# A minibinder along the sheet edge of ApaG

The binder covers an exposed β-strand edge of Protein ApaG, from Myxococcota, together with the largely hydrophobic surfaces on either side. It is a 63-residue minibinder whose second strand pairs with that edge.

Target sequence: MVVSTAITQGIRVTVSTVYVPTQSSPTEHRYVFAYTVRIANEGTEPAQLRTRHWIITHGSGKVEEVRGPGVVGQQPSLKPGEHFEYTSGCVLETPRGTMRGTYQMHRPDGRVFDAEIASFTLAMPHSLN

Starting binder: DDDDEPEDVVVEIIRNKKGKIIMIEVLPANVSIKKIVSIKKIIKIIKTIKENGITREVLIIRV

Here is the predicted structure of the unmutated complex.
């Protein structure tokens, strides 16, 4: 189920994915995937997610980059032991590709760091139900 | 298991320079992504930002 995990300065980012056949159309080169991200503060200091940076690579080698504030309209603040979880969609032109990136995190004292989103594969399964 | 009652949801849609959707985020996390691509009506465009060939639109849709 989990397809990637990484920890940066106490912030663990865990991703799982699922192919969404009802929203996909291979004949139109549209492959929709849902991805669920869990962002957990396993450290000893608070951190707030401020921005996201995604790098999406299609099976063709085509690369898309996305930067923006927050996730799902939110910029969650995570105390030690807290987590935030959300699901979003990614649309590829190929039946497989990859995603990776970072979340820009802010400490209350103004320190800033990028929490890693370890690369993960989006792939249409061999058989569909 | 969700019923099919219409509801208004806030989404962020990200398009590449060709106008194709590359990412969809549902702003209340409890709404199924499967329903978002069946948009019945765009109610309002809240915000549009274009940067480096990427368009980010925040909008209210009825599904």
């Amino acid at each position: 189920m989990v397809v990637s995990t990484a920890i940066t300065q106490g912030i663990r980012v865990t991703v799982s994915t699922v192919y969404v056949p009802t929203q996909s159309s291979p004949t139109e080169h549209r492959y929709v995937f849902a991805y669920t991200v869990r962002i957990a503060n396993e450290g000893t200091e608070p951190a707030q997610l401020r921005t996201r940076h995604w790098i999406i690579t299609h099976g063709s080698g085509k690369v898309e980059e996305v930067r923006g504030p927050g996730v799902v309209g939110q910029q969650p603040s995570l105390k030690p032991g807290e987590h935030f979880e959300y699901t979003s969609g990614c649309v590829l032109e190929t039946p497989r590709g990859t995603m990776r990136g970072t979340y820009q995190m802010h400490r209350p004292d103004g320190r800033v760091f990028d929490a890693e989103i370890a690369s993960f594969t989006l792939a249409m399964p061999h058989s569909l139900n | 298991d969700d019923d099919d009652e219409p509801e208004d949801v806030v989404v962020e849609i990200i398009r590449n320079k060709k106008g194709k959707i590359i990412m969809i985020e549902v702003l209340p996390a409890n709404v199924s992504i499967k329903k978002i691509v069946s948009i019945k009506k765009i109610i309002k465009i809240i915000k549009t930002i274009k940067e480096n060939g990427i368009t980010r639109e925040v909008l209210i849709i009825r599904v």

All structures and binding changes here are computed, not measured, and reflect how a structure prediction model judges each interface.

At the start, binder Ile22 and Ile24 make backbone hydrogen bonds with target Val91 and Gly89, while binder Met23 lies among target Tyr35, Trp54, Ile56 and Val66. Mutations are always in the binder, and each mutant is compared with the parent sequence, the best design up to that point.

## The pairing strand and its neighbouring loops

The first mutant combines Asn16→Asp, Lys20→Asp and Leu27→Gln. In the parent, Asn16 hydrogen-bonds to target Glu64, Lys20 grazes target Glu93, and Leu27 rests on target Val72 and Gly73. For this variant, predicted affinity declines, and the model cannot place the binder reliably. Putting carboxylates near target glutamates and making a hydrophobic contact polar could both contribute.

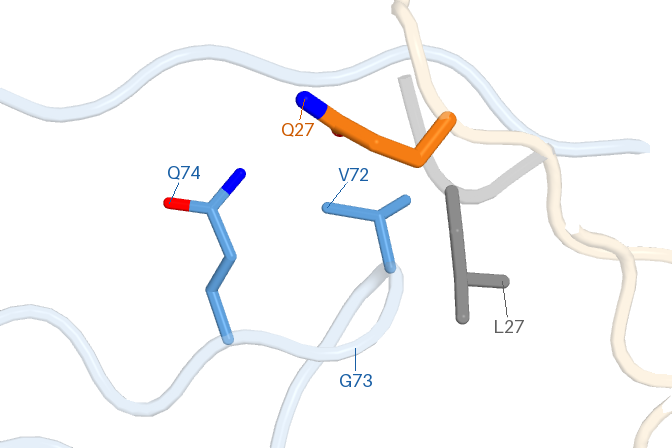
Leu27→Gln laid onto the parent's pose, with the old side chain gray, the new one orange, and target Val72, Gly73 and Gln74 blue. These views use one predicted model apiece and draw its polar contacts as dashes; some don't hold up in repeat predictions, and the text doesn't count them.

Next come Lys20→Arg, Ile21→Val and Lys50→Pro. Lys20 and Ile21 only brush target Glu93 and Val91, respectively, and Lys50, in the helix, has no regular partner. Predicted binding, given these mutations, stays about level. Arg20 forms a salt bridge with target Glu93 and a hydrogen bond to the backbone of target His29, while positions 21 and 50 gain nothing.

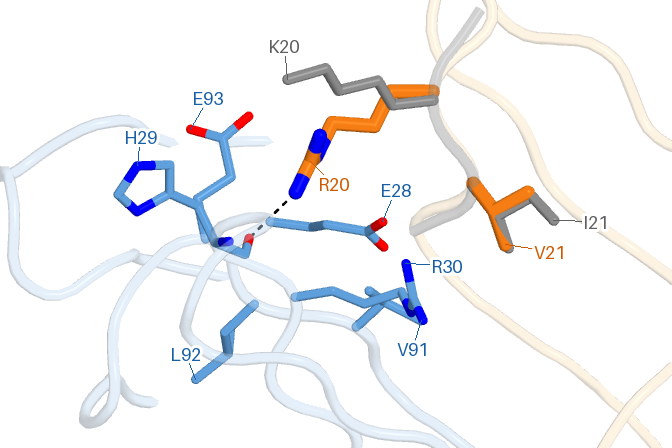
Lys20→Arg and Ile21→Val near target His29, Val91 and Glu93.

Lys20→Arg alone again replaces the lysine that skims target Glu93. Modelled binding after this mutation is much the same. The salt bridge and hydrogen bond reappear, but perhaps they only repay the cost of taking polar groups out of water. The parent keeps its lysine.

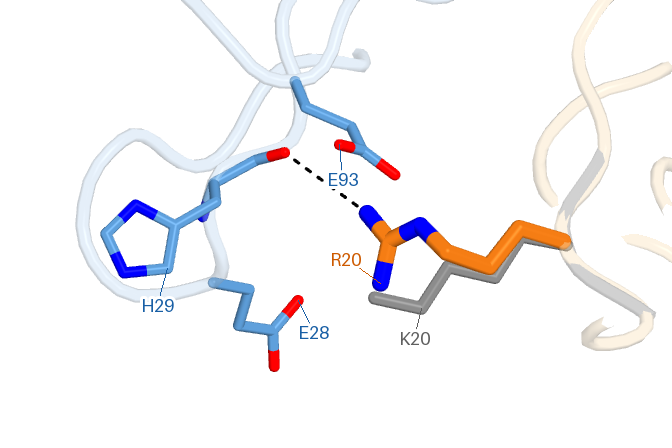
Lys20→Arg beside target Glu28, His29 and Glu93.

Glu12→Tyr, Met23→Gln and Arg56→Val change the glutamate bridging to target Arg52, the methionine in the cluster around target Trp54, and an arginine lying on target Pro69 near Arg52. From what the model says, the combination likely diminishes binding, and no dependable pose emerges. I suspect the polar glutamine in a hydrophobic site, although it is not tested alone.

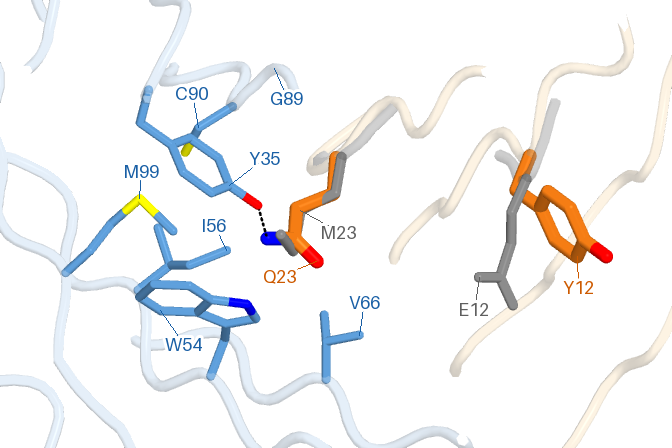
Met23→Gln and Glu12→Tyr, with target Tyr35, Trp54, Ile56 and Val66.

## The loop leading into the helix

Ile33→Ser shortens a loop side chain that sits against target Ala34, Ser88 and Gly89. For this variant, predicted affinity improves, and it becomes the parent sequence. Ser33 makes no lasting contact, but binder Ile36 now reaches target Ala34, and binder Glu25 trades its salt bridge to target Arg52 for contacts with target Ser88 and Val72. Vacating the patch may let the neighbouring residues settle more comfortably.

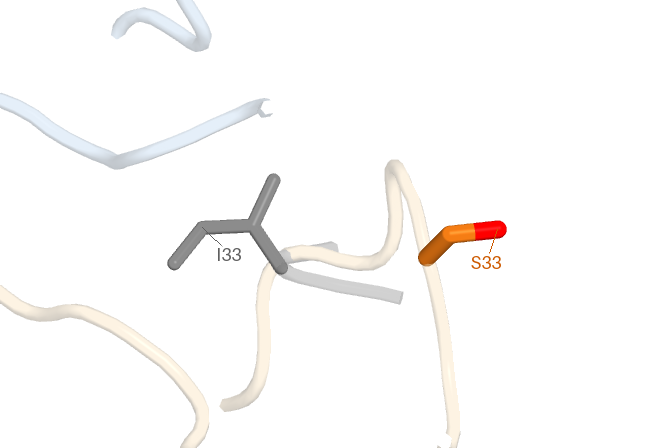
Ile33→Ser, with the old binder laid onto the new pose and no target residue close enough to draw.

Glu12→Thr, Val26→Ala and Ile36→Pro follow. Glu12 pairs with target Arg52, Val26 grazes target Val72, and Ile36 covers target Ala34, Ser88 and Gly89. Computed binding, given these changes, drops. Thr12 loses touch with the target, Ala26 makes only glancing contacts, and Pro36 just reaches target Thr22. The likely cost is giving up contacts with too little in return.

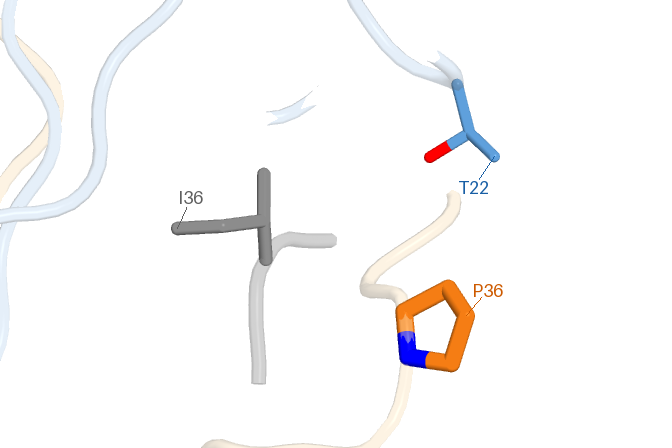
Ile36→Pro near target Thr22, with the old binder laid onto the new pose.

Ile21→Val, Ser33→Ile and Arg56→Ile alter a light contact with target Val91, the unengaged serine, and the contact with target Pro69. Binding afterwards is predicted to be weaker. The binder shifts, Ile33 lies against target Ala34, Thr87 and Ser88, and binder Glu25 loses its hydrogen bonds to target Val72 and Ser88. This fits the idea that position 33 is an awkward occupant of that patch, though the other mutations may share the blame.

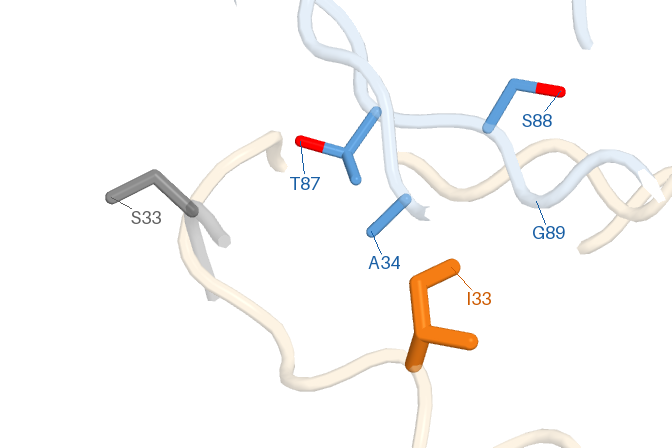
Ser33→Ile by target Ala34, Thr87, Ser88 and Gly89, with the old binder laid onto the new pose.

Another mutant joins Glu5→Lys, Ile36→Pro and Val58→Arg. Of the old residues, only Ile36 engages the target, at Ala34, Ser88 and Gly89. From what the model says, this set likely enhances binding greatly, and it becomes the parent. In a shifted pose, Pro36 lies against target Glu85 and Tyr86, while binder Arg58, Val10 and Glu12 gather around target Val72. Proline may stiffen the loop in a useful shape, but it also appeared in a less favored mutant, so any benefit seems to depend on its company.

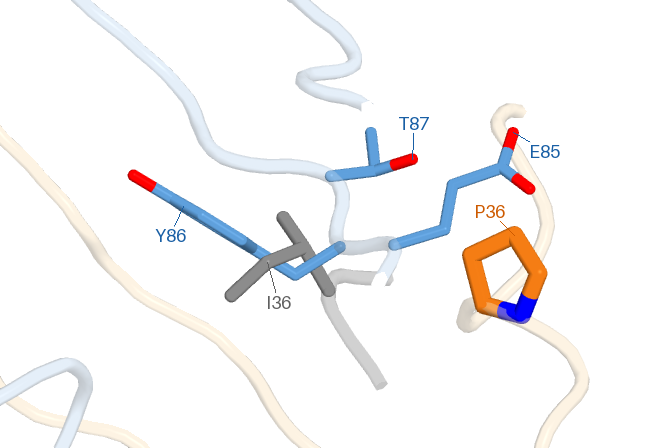
Ile36→Pro beside target Glu85, Tyr86 and Thr87, with the old binder laid onto the new pose.

## The patches around target Gln23 and Val72

Val26→Gly, Lys47→Glu and Lys50→Glu involve both strand and helix. Val26 skims target Val72 and the edge strand, Lys47 leans on target Gln23, and Lys50 hydrogen-bonds to that glutamine close to target Arg30. For this variant, predicted affinity declines sharply. Neither glutamate holds a contact, the pose moves, and binder Val10 and Glu12 leave target Val72. Glycine may loosen the strand while the helix loses its hold; the nearby arginine does not recruit Glu50.

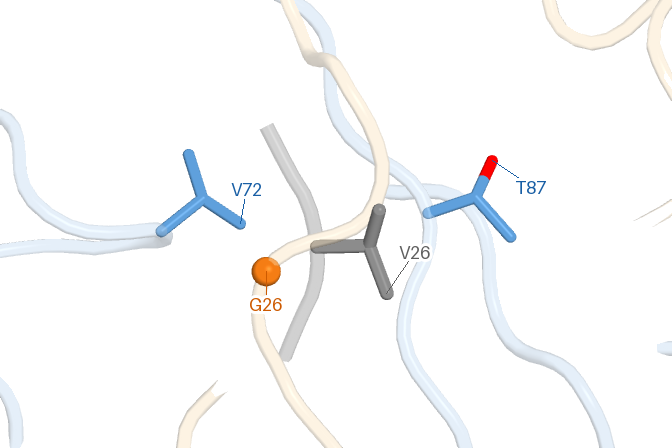
Val26→Gly with target Val72 and Thr87.

Val26→Lys, Leu27→Met and Lys47→Ile replace the same lightly engaged valine, a leucine now nestled among target Val71, Val72, Gln74, Phe84 and Tyr86, and the lysine on target Gln23. Modelled binding, given this trio, drops steeply. The binder moves, Met27 reaches only target Val72 and Gly73, and Ile47 has no stable partner. Contact is lost on both sides of the sheet edge, which probably explains the size of the fall.

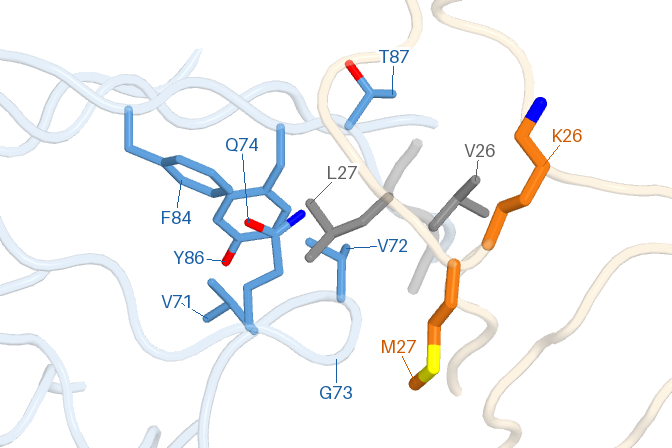
Leu27→Met and Val26→Lys, with target Val71, Val72, Gln74, Phe84 and Tyr86.

Lys50→Phe removes the amine that hydrogen-bonds to target Gln23 and sits near the like charge of target Arg30. Predicted binding after this mutation is about the same, so the parent stands. The ring lies against target Gln23, Arg30 and Val32, apparently a fair exchange of hydrogen bonding for nonpolar contact.

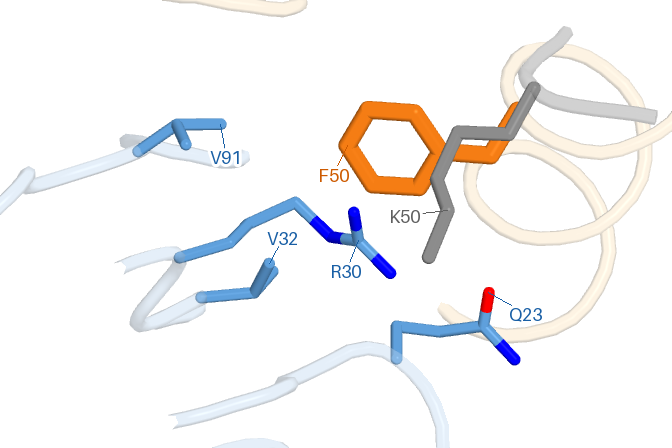
Lys50→Phe among target Gln23, Arg30, Val32 and Val91.

Val10→Lys puts a charge where the first strand meets target Val72. From what the model says, it likely has little effect on binding. Lys10 only brushes target Val72 and Gln74, and binder Arg58 also comes off Val72, which suggests that these contacts are peripheral.

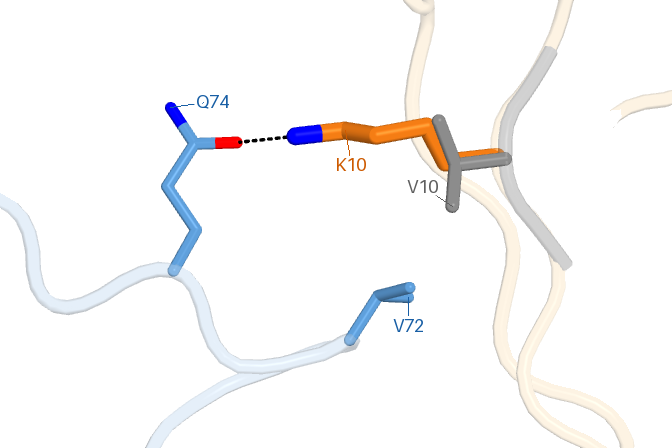
Val10→Lys near target Val72 and Gln74.

Ile14→Thr, Leu27→Ala and Lys50→Leu change the residues on target Val66, in the pocket by target Phe84, and at target Gln23, respectively. For this variant, computed affinity declines. Thr14 keeps its contact, but Ala27 retains only target Val72, and Leu50 scarcely reaches target Gln23 and Val32. The emptied pocket is a plausible cause, as is losing the lysine's hydrogen bonds with little packing to replace them.

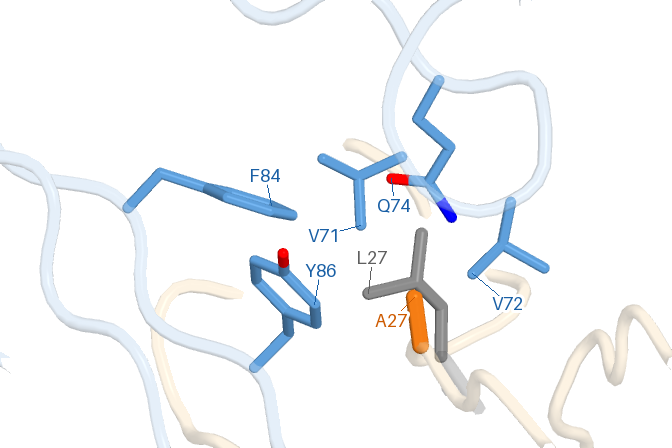
Leu27→Ala with target Val71, Val72, Gln74, Phe84 and Tyr86.

## The face of the helix

Ile39→Val, Ile46→Lys and Lys47→Arg all fall in the helix, where Ile39 meets target Val18 and the other two meet target Gln23. Predicted binding, given these mutations, drops a long way. None of the replacements maintains a contact, and the pose shifts. This face seems to need its hydrophobic bulk, though the individual effects cannot be separated.

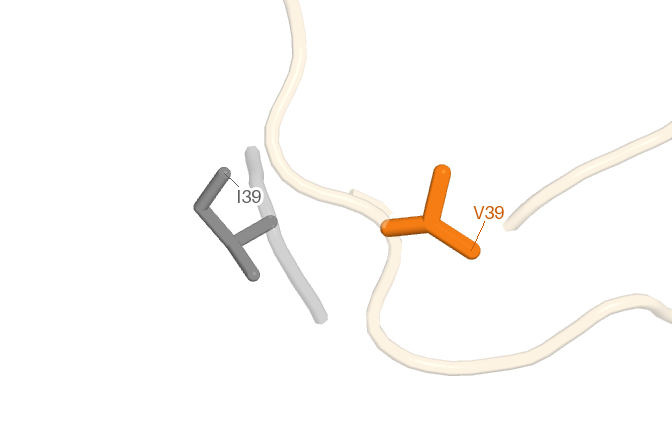
Ile39→Val, with the old binder laid onto the new pose and no target residue near enough to show.

Ser33→Ile, Ile42→Leu and Lys50→Phe come together next. Ser33 is free of the target, Ile42 touches target Thr87, and Lys50 hydrogen-bonds to target Gln23. Binding after these mutations is predicted to be stronger, and all three pass into the parent sequence. Leu42 covers target Ala34 and Ser88, Phe50 lies on target Gln23, Arg30 and Val32, and the backbones of binder Val26 and Val37 gain hydrogen bonds to target Thr87. Ile33 now stays clear of the target, which may be why it is tolerated. Since Phe50 alone was neutral, the gain probably requires one or both of its companions.

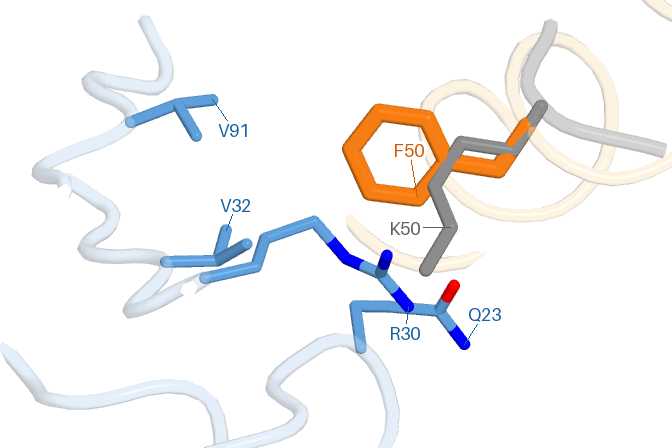
Lys50→Phe beside target Gln23, Arg30, Val32 and Val91.

Glu12→Trp, Pro36→Tyr and Phe50→His replace the partner of target Arg52, the proline on target Glu85 and Tyr86, and the ring that reaches target Val32. From what the model says, they likely diminish binding. Trp12 finds target Pro69, Val72 and Gly73, and Tyr36 and His50 hydrogen-bond to target Glu85 and Gln23, respectively. Those gains apparently fail to offset losing the salt bridge, position 50's contact with target Val32, and the backbone bonds to target Thr87.

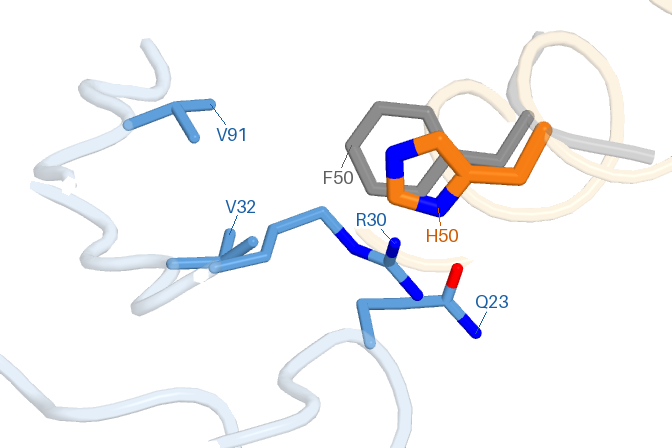
Phe50→His with target Gln23, Arg30, Val32 and Val91.

## The surface by target Val66 and Arg52

Ile14→Ala trims a first-strand side chain resting on target Val66. For this variant, predicted affinity holds roughly steady, and the parent is unchanged. Alanine still reaches that valine, so a small side chain appears sufficient.

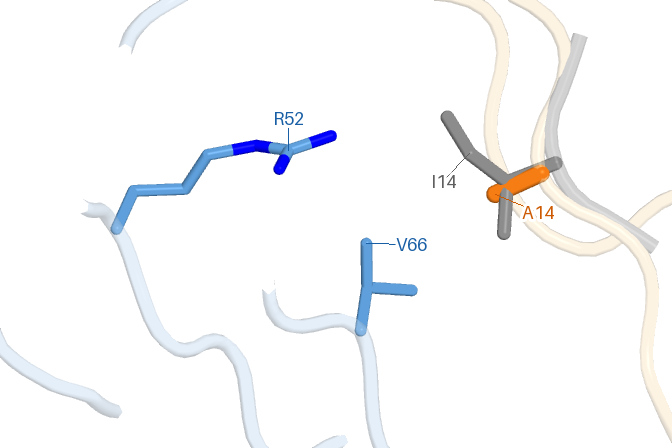
Ile14→Ala near target Arg52 and Val66.

Glu25→Gly removes a second-strand side chain that forms a salt bridge with target Arg52. Modelled binding, given this mutation, stays about level. Gly25 makes only faint contact with target Val72, Thr87 and Ser88. Binder Glu12 also pairs with that arginine, which may make Glu25 dispensable.

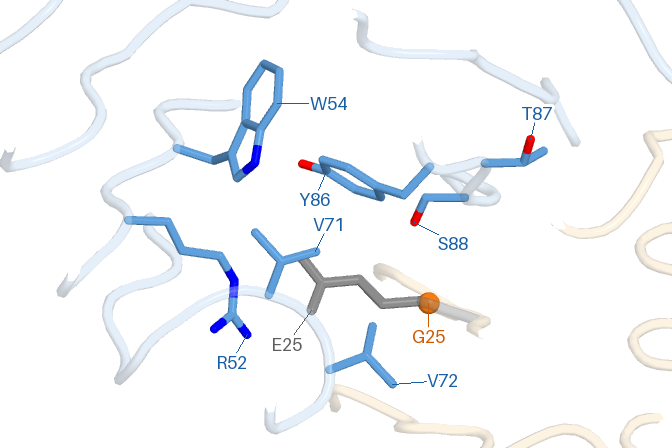
Glu25→Gly with target Arg52, Trp54, Val72, Thr87 and Ser88.

Ile14→Trp, Leu42→Trp and Ile46→Gln alter the contacts with target Val66, with target Ala34 and Ser88, and with target Gln23 and Val32, respectively. Binding afterwards is predicted to be far weaker, and the model finds no trustworthy placement. There are no contacts to explain this, but the tryptophans may be too large, and glutamine makes the helix face more polar.

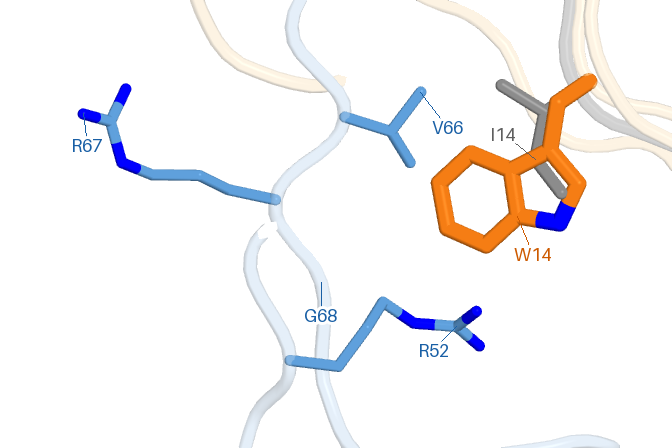
Ile14→Trp with target Arg52, Val66, Arg67 and Gly68.

## The whole interface

The best design overall is the one produced by Ser33→Ile, Ile42→Leu and Lys50→Phe. With position 33 back at isoleucine, it differs from the start by Glu5→Lys, Ile36→Pro, Ile42→Leu, Lys50→Phe and Val58→Arg.

Final binder: DDDDKPEDVVVEIIRNKKGKIIMIEVLPANVSIKKPVSIKKLIKIIKTIFENGITRERLIIRV

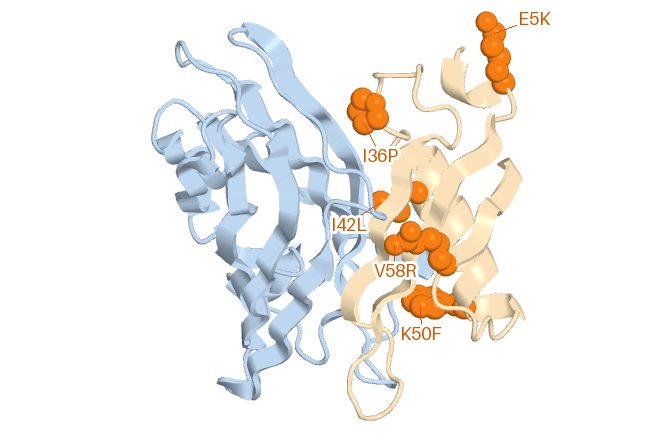
The final complex, with the target pale blue, the binder pale orange, and side chains that differ from the start as orange spheres.

The predictions favor a binder that pairs with ApaG's edge strand and covers the surfaces on both sides. The backbones of binder residues 22, 24 and 26 bond to target Val91, Gly89 and Thr87. On one side, the favored arrangement has hydrophobic Met23 against target Trp54 and Val66, Leu27 in the pocket by target Val71 and Phe84, and acidic Glu12 facing target Arg52. Binder Pro36 sits on target Glu85 and Tyr86. On the other side, the helix offers medium-sized aliphatic residues at 39, 42, 43 and 46, with Lys47 and Phe50 by target Gln23. Most of these preferences are inferred from combined mutations.

Single mutants suggest latitude at binder positions 10, 14, 20 and 25, and show that adding or removing a salt bridge need not change predicted binding. The predictions disfavor combinations that make 23 or 27 polar, shrink 27, put acids at 16 and 20 near the target's glutamates or at 47 and 50, or bring oversized or polar side chains into the helix face at 42 and 46.